The starting design was a 70-residue minibinder against a GxxExxY protein from the Parcubacteria group.

Target: MNTNLQIPANKKKEVGLLYPDLSFDVVGLCYKVHNEVGKFAREKQYADLLEQKLKEAGIIYKREYRIGDTNNIVDFLIEDKIILELKAKRFIPSGDFVQTQRYLQATGIKLGILVNFGSTYVRSHRIVRIENFNAKSSGLIRRY

Starting design: MEKFTIESPIFFKDEDGEYILHVVLKSDTDFDYVFIVISEDDADGVEIDGNNIKFNGEEITADKLLEAIE

Computed backbone of the complex, before any changes:
């Protein structure tokens, strides 16, 4: 079996929506985790190994970060820039995307990455929050 | 820079009562899900026709979304 069949979907060094280098590094670690443990582990097992790899890579993170005084807990907050949510499901339901979007709204963070380990290949999805929407100013969005 | 297009726009009020314009921003090699939080005062200005989005009669393009993300 060949682990390089998982081409990182976020090779965005030439097109940087948000934090392309950090995003690439983090998703790359997720691919390494999946290659080591496969698709049948539980979310905690993926998270435990990912945390080890984040430490080894020197990437600053918070694990199980609580949003304010709420009961909402983010799996990982990477360098205060990226919310990272781990799933081990056959399919990602729309509710998981909505949950990530709500976390971005609650924290003011602009980038979420939702990573599913529960399939043959890791699937990552970037979710971007835009604020201060104004269609007329930049052609669409401007802040004062 | 790769060219991006807008796909699958949907406009809805979420469970907390906030208005969300959701799109897929896609290129040849990648895509992002993009959520735009729309104020209640602006919600009536959003129009969707297939993959075309207008706000108060003006087209929302992929380039405009990319500028807003930066």
């Amino acid at each position: 079996m060949n682990t390089n069949l998982q081409i990182p979907a976020n090779k965005k060094k030439e097109v940087g929506l948000l934090y392309p280098d950090l995003s690439f590094d983090v998703v790359g670690l997720c691919y390494k985790v999946h290659n080591e443990v496969g698709k049948f582990a539980r979310e905690k097992q993926y998270a435990d190994l990912l945390e080890q790899k984040l430490k080894e890579a020197g990437i600053i993170y918070k694990r199980e970060y609580r949003i304010g005084d709420t009961n909402n807990i983010v799996d990982f907050l990477i360098e205060d820039k990226i919310i990272l949510e781990l799933k081990a499901k056959r399919f990602i339901p729309s509710g998981d995307f909505v949950q990530t979007q709500r976390y971005l709204q609650a924290t003011g963070i602009k980038l979420g990455i939702l990573v599913n380990f529960g399939s043959t290949y890791v699937r990552s999805h970037r979710i971007v929050r835009i604020e201060n929407f104004n269609a007329k100013s930049s052609g669409l969005i401007r802040r004062y | 820079m790769e060219k991006f297009t807008i796909e699958s726009p949907i406009f809805f009020k979420d469970e907390d009562g906030e208005y969300i314009l959701h799109v897929v921003l896609k290129s040849d090699t990648d895509f992002d899900y993009v959520f735009i939080v729309i104020s209640e005062d602006d919600a009536d200005g959003v129009e969707i026709d297939g993959n075309n989005i207008k706000f108060n009669g003006e087209e929302i393009t992929a380039d405009k979304l990319l500028e807003a993300i930066e």

The binder's fourth strand ran alongside a target strand, with Y33 and F35 making backbone hydrogen bonds to target R126, V128 and I130. Its second helix rested I69 against target L17, L18, V128 and I130. All structures and binding effects here were computed, not measured in a laboratory. Residues are the binder's unless marked as the target's, and "the template" is the best design so far, on which each trial was built and judged.

Trial 1 was D32W, in the pairing strand. D32 had touched target L17 and V128 and formed a salt bridge with target R126. With D32W, the binder was predicted to hold the target far more tightly, and this became the template. The tryptophan gave up the salt bridge but kept those neighbours and added target G16 and L111, probably covering this largely hydrophobic patch better. The pose also shifted: D14 and E18 gained salt bridges to target R102, while E18 lost a hydrogen bond to target Q105.

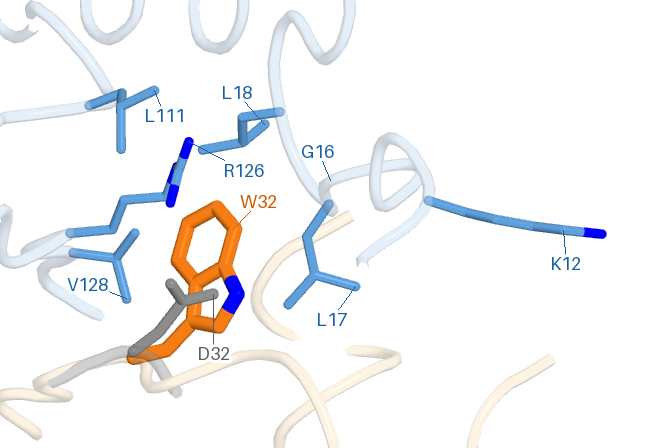
D32W near target L17, L111, R126 and V128, with the old side chain gray, the new one orange and target residues blue. Here and below, any dashes link polar atoms that lie close in one sampled model; some don't hold up in repeat predictions, and the text doesn't count them.

Trial 2 was D16Q+F35K+A68S. Loop residue D16 had paired with target R102, F35 had nestled against target F97, V98, Q101 and I127, and helical A68 had met target I130 and F133. Once these mutations were made, the modelled interaction was severely undermined. No reliable pose emerged. Lysine in a mostly nonpolar site was a likely cause, though it was not isolated.

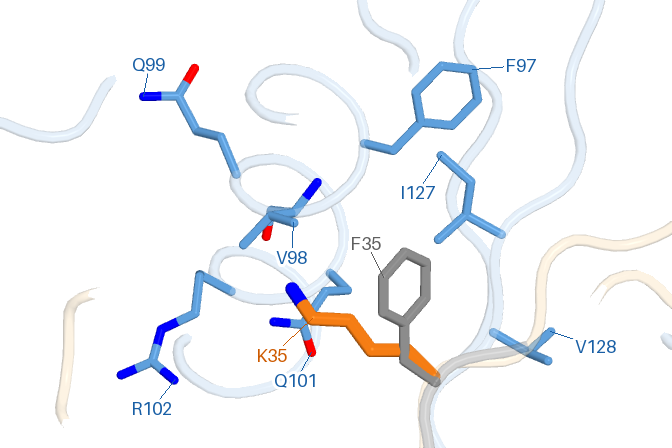
F35K laid onto the template's pose, near target F97, V98, Q101 and I127.

Trial 3 was E70Q, at the C-terminus, where E70 had grazed target L17. The variant's predicted grip neither tightened nor loosened. Glutamine made the same glancing contact, suggesting that the charge mattered little.

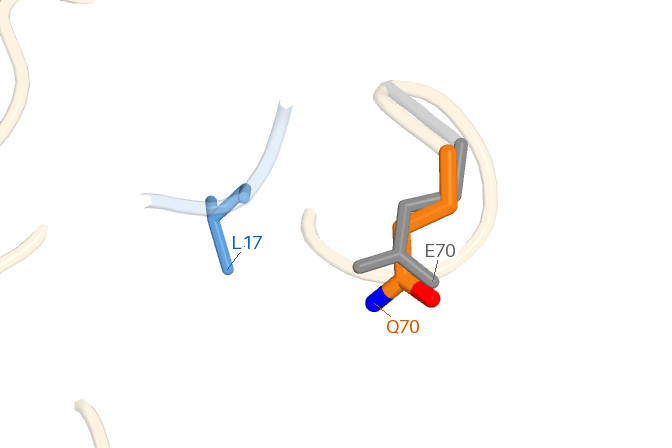
E70Q beside target L17.

Trial 4 was F35N alone, replacing the ring that lay against target F97, V98, Q101 and I127. When it came to this mutation, computed binding got far worse. The binder could not be placed with confidence, presumably because a small polar amide could not replace the ring's hydrophobic packing.

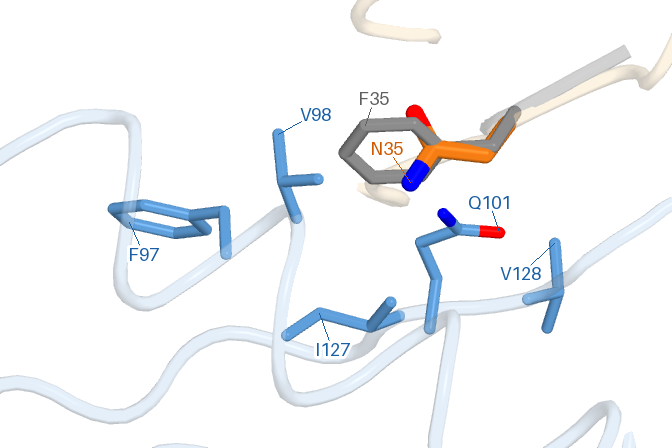
F35N laid onto the template's pose, near target F97, V98, Q101 and I127.

Trial 5 was E2W+Y33F+E70N. Loop residue E2 had sat near the like-charged target E14, Y33 against target F97, H125 and I127, and E70 at the edge of target L17. As a result of these mutations, predicted affinity was neither gained nor lost. F33 kept the tyrosine's contacts, so the hydroxyl seemed dispensable. W2 found no stable partner, and N70 only brushed target L18 and K110.

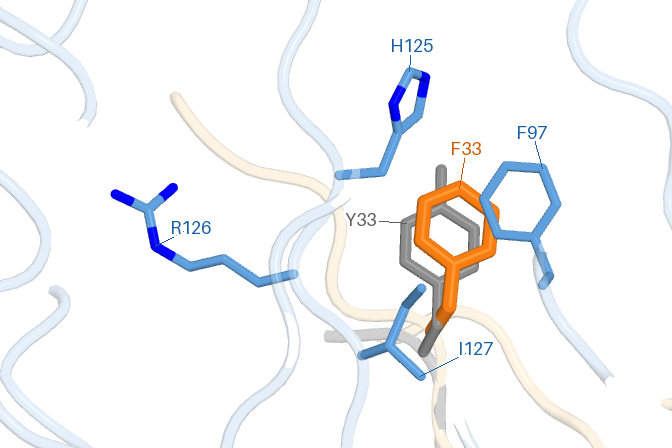
Y33F beside target F97, H125 and I127.

Trial 6 was D14E, lengthening a second-strand acid that had paired with target R102. Honestly, the mutant looked like a wash in the prediction. The glutamate kept the salt bridge and hydrogen-bonded to target Q101, but E18 lost its bridge to target R102, perhaps cancelling any gain.

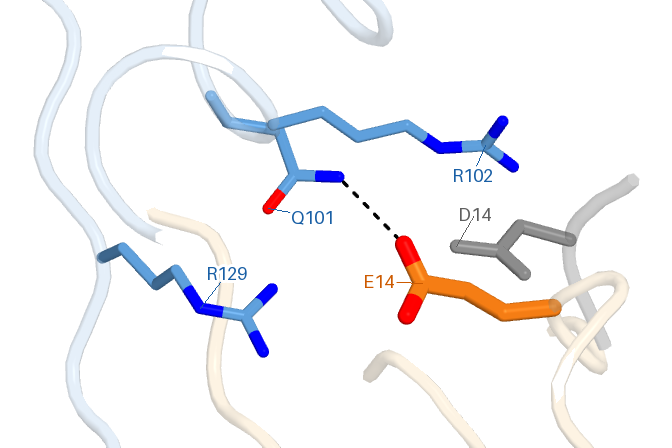
D14E near target Q101, R102 and R129.

Trial 7 was F35L+E58S+L66V. F35 had filled the site by target F97 and V98, loop residue E58 had touched target K136, and helical L66 had met target L17. With this combination, the binder was predicted to hold on far more loosely. L35 kept the backbone bonds but no longer reached target F97 or V98, S58 lost steady contact, and V66 stayed on target L17. D14 and E18 also lost their bridges to target R102. Given F35N, the missing ring was the main suspect.

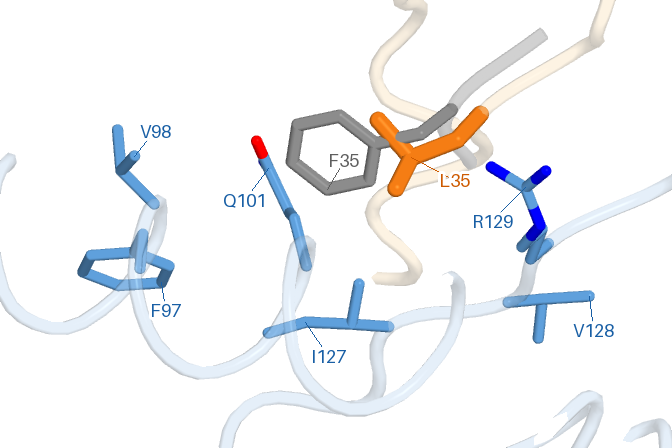
F35L near target F97, V98, Q101 and I127.

Trial 8 was K64S, in the second helix. K64 had touched target F133, A135 and S138, hydrogen-bonding to the backbone of target A135. Once K64S was made, the modelled interaction was about as strong as the template's. Serine retained only target F133, so the hydrogen bond apparently added little.

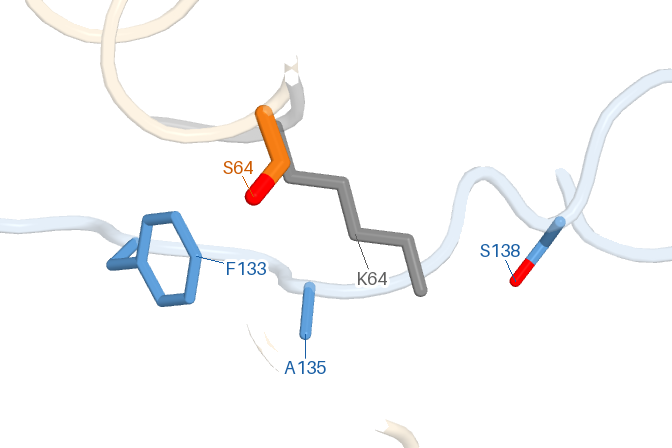
K64S near target F133, A135 and S138.

Trial 9 was F31W, in the pairing strand, where F31 had only skimmed target R126. The variant's predicted grip loosened sharply. Tryptophan made the same faint contact, while D14 and E18 lost their bridges to target R102. The larger ring may have disturbed how the binder sat, but the local contacts did not explain the drop.

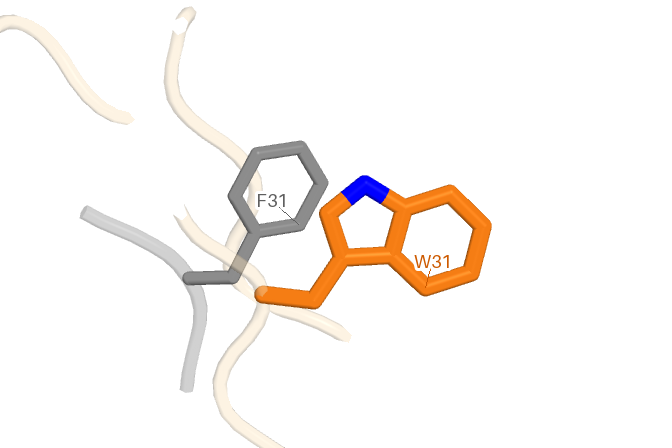
F31W, with no target residue close enough to draw.

Trial 10 was K64N, again replacing the lysine bonded to target A135. With asparagine there, computed binding stayed about where it was. N64 touched target F133 and S138 without that bond, another sign of a tolerant position.

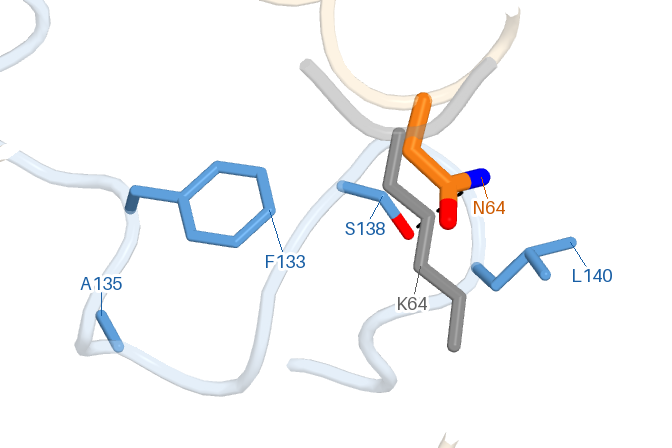
K64N near target F133, A135 and S138.

Trial 11 was E59D, shortening a loop residue that had scarcely reached target A135. The result was no real gain or loss of predicted affinity. Aspartate had no lasting target contact, consistent with a peripheral position.

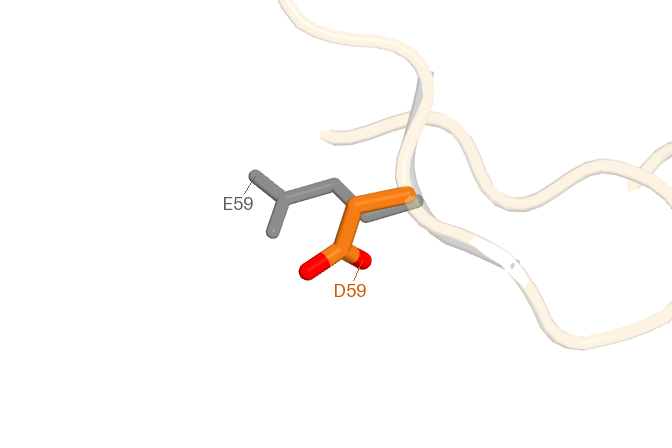
E59D, with no target residue near enough to show.

Trial 12 was E18G, removing a third-strand side chain that had bridged to target R102 and R129. Frankly, the modelled mutant looked no better or worse. Glycine made no steady contact and D16 lost target R102, but E15 picked up that arginine, so neighbouring acids could probably cover for one another.

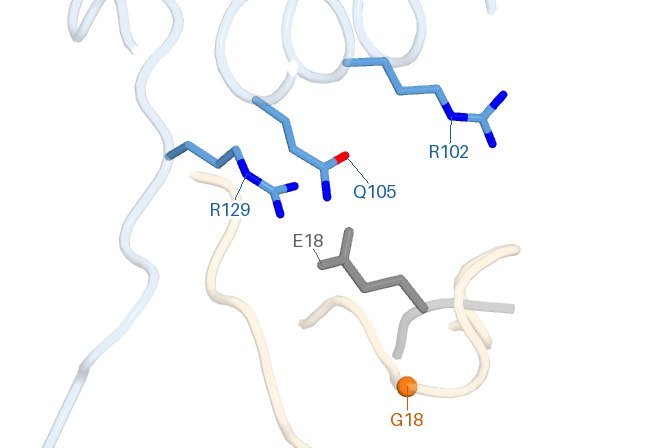
E18G near target R102, Q105 and R129.

Trial 13 was T29I, in a loop where threonine had brushed target K11 and E14. With T29I, the binder was expected to bind much like the template. Isoleucine settled against target V15, apparently too small a contact to matter.

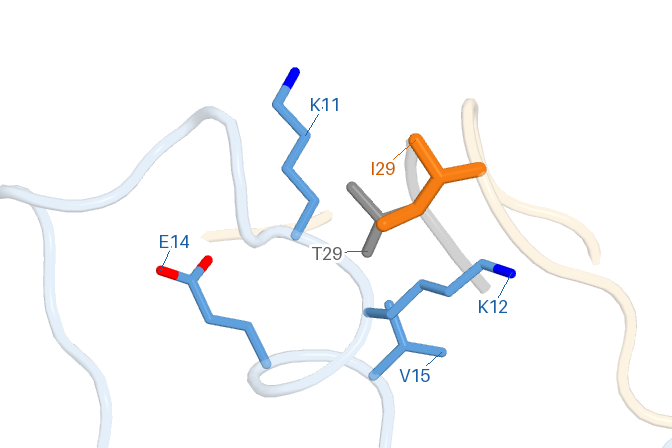
T29I near target K11, E14 and V15.

Trial 14 was E2R, reversing the charge near target E14. Once E2R was made, the predicted interaction was preserved at the template's level. Arginine leaned on target V15, while D30 lost its salt bridge to target R126. As with E2W, relieving the repulsion seemed to offer little.

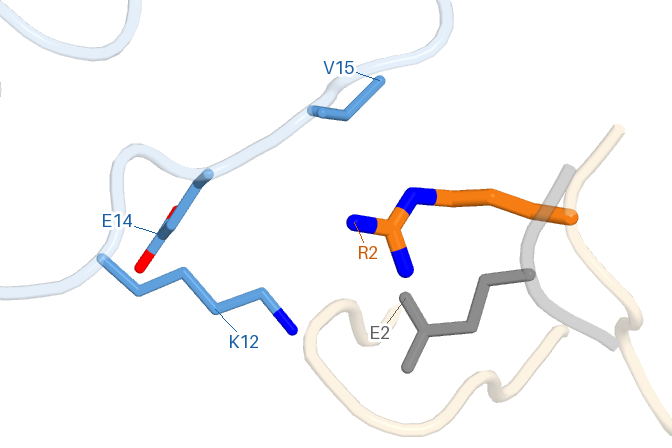
E2R near target K12, E14 and V15.

Trial 15 was F35I+L65Y+A68E. F35 had occupied the site around target F97, helical L65 had touched target F133, and A68 had met target I130 and F133. This variant's computed grip loosened drastically. There was no trustworthy pose to inspect. Losing the ring fitted the earlier pattern, though added bulk or charge on the helix could also have hurt.

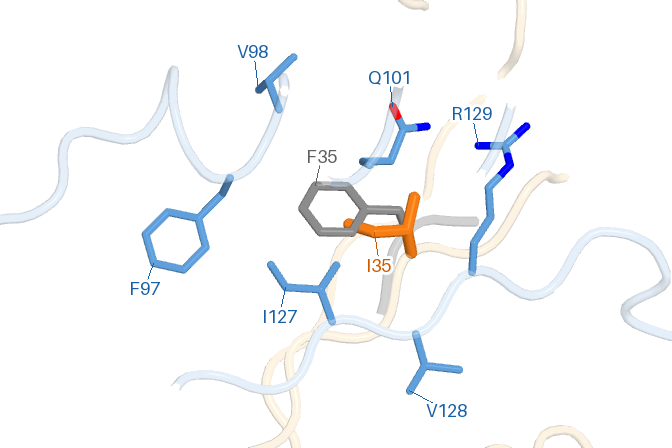
F35I laid onto the template's pose, near target F97, V98, Q101 and I127.

Trial 16 was L66V alone, at the helix position resting on target L17. Now, when it came to L66V by itself, predicted binding got better, and it joined D32W in the template. Valine still touched target L17, so the contacts did not explain the gain. The result did suggest that trial 7 had suffered from its other mutations.

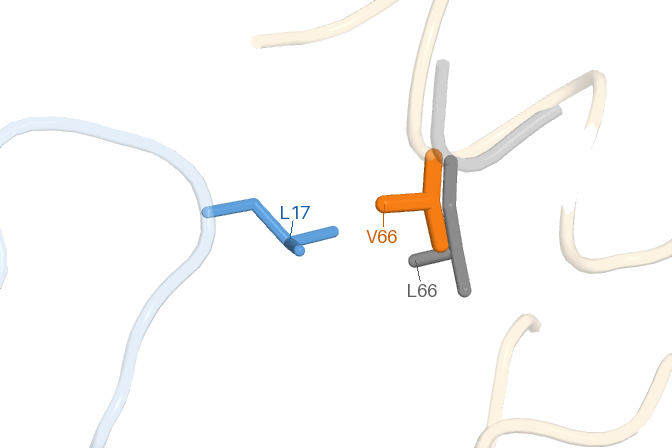
L66V beside target L17.

Trial 17 was D30E+F31I+Y33H. Loop residue D30 had formed a salt bridge with target R126, F31 had grazed that arginine, and Y33 had lain against target F97, H125, R126 and I127. As a result of these mutations, predicted affinity was gained, and all three entered the template. E30 lost the salt bridge, but I31 touched target H125 and made a backbone hydrogen bond with target R126. H33 kept most of the ring's packing and hydrogen-bonded to target H125. Longer strand pairing and the new polar contact plausibly helped, though no single mutation could be credited.

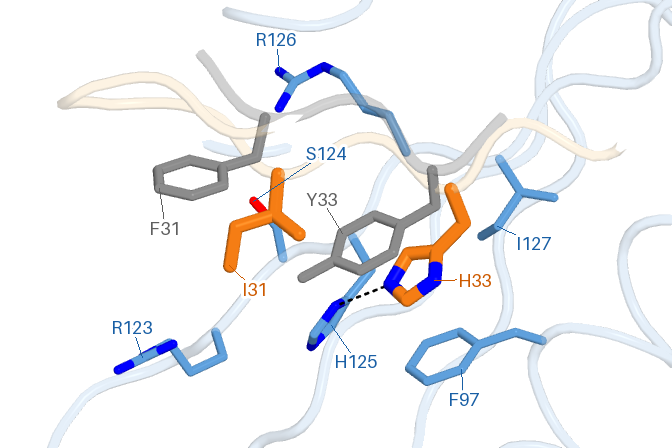
Y33H and F31I near target F97, H125, R126 and I127.

Trial 18 was K64F, replacing a lysine still hydrogen-bonded to target A135. Honestly, the prediction made this one look like a wash. Phenylalanine moved onto target F133 while A68 lost contact with it, possibly an even trade.

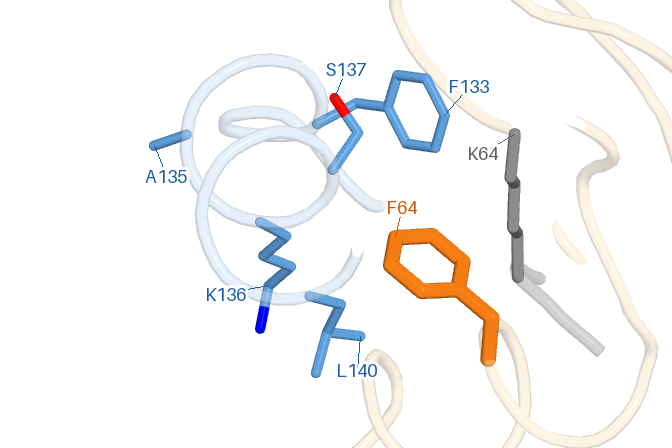
K64F near target F133, A135 and L140.

Trial 19 was D16V, removing a loop acid paired with target R102. With D16V, the binder was predicted to hold the target about as well as the template did. Valine hardly reached the arginine, again suggesting that no single bridge there was essential.

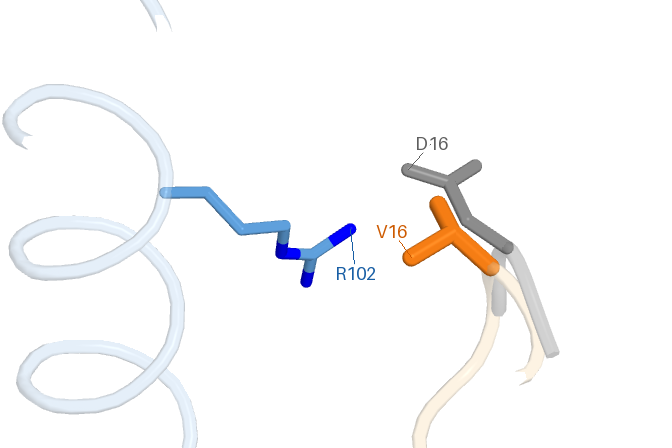
D16V beside target R102.

The best design overall was D30E+F31I+D32W+Y33H+L66V, which had a confidently modelled interface and was predicted to bind far better than the start.

Final design: MEKFTIESPIFFKDEDGEYILHVVLKSDTEIWHVFIVISEDDADGVEIDGNNIKFNGEEITADKLVEAIE

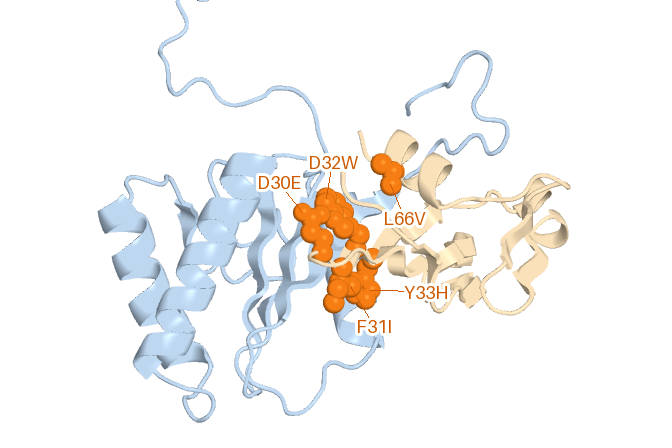
The final complex, with the target pale blue, the binder pale orange and side chains that differ from the start as orange spheres.

For this target, the predictions favored a binder strand paired with the backbone of target R126, V128 and I130, carrying tryptophan at 32 over target L17, L111 and V128, and phenylalanine at 35 against target F97, V98, Q101 and I127. Position 33 accepted several rings, with the best result coming from histidine together with I31 and E30. On the helix, they favored valine over leucine at 66, with nonpolar L65, A68 and I69 covering target F133, L17 and L18. Acids near target R102 seemed to share their job, while positions 2, 29, 59, 64 and 70 tolerated the mutations tried. The predictions argued against tryptophan at 31 and against giving up the ring at 35, since every variant lacking it fared far worse.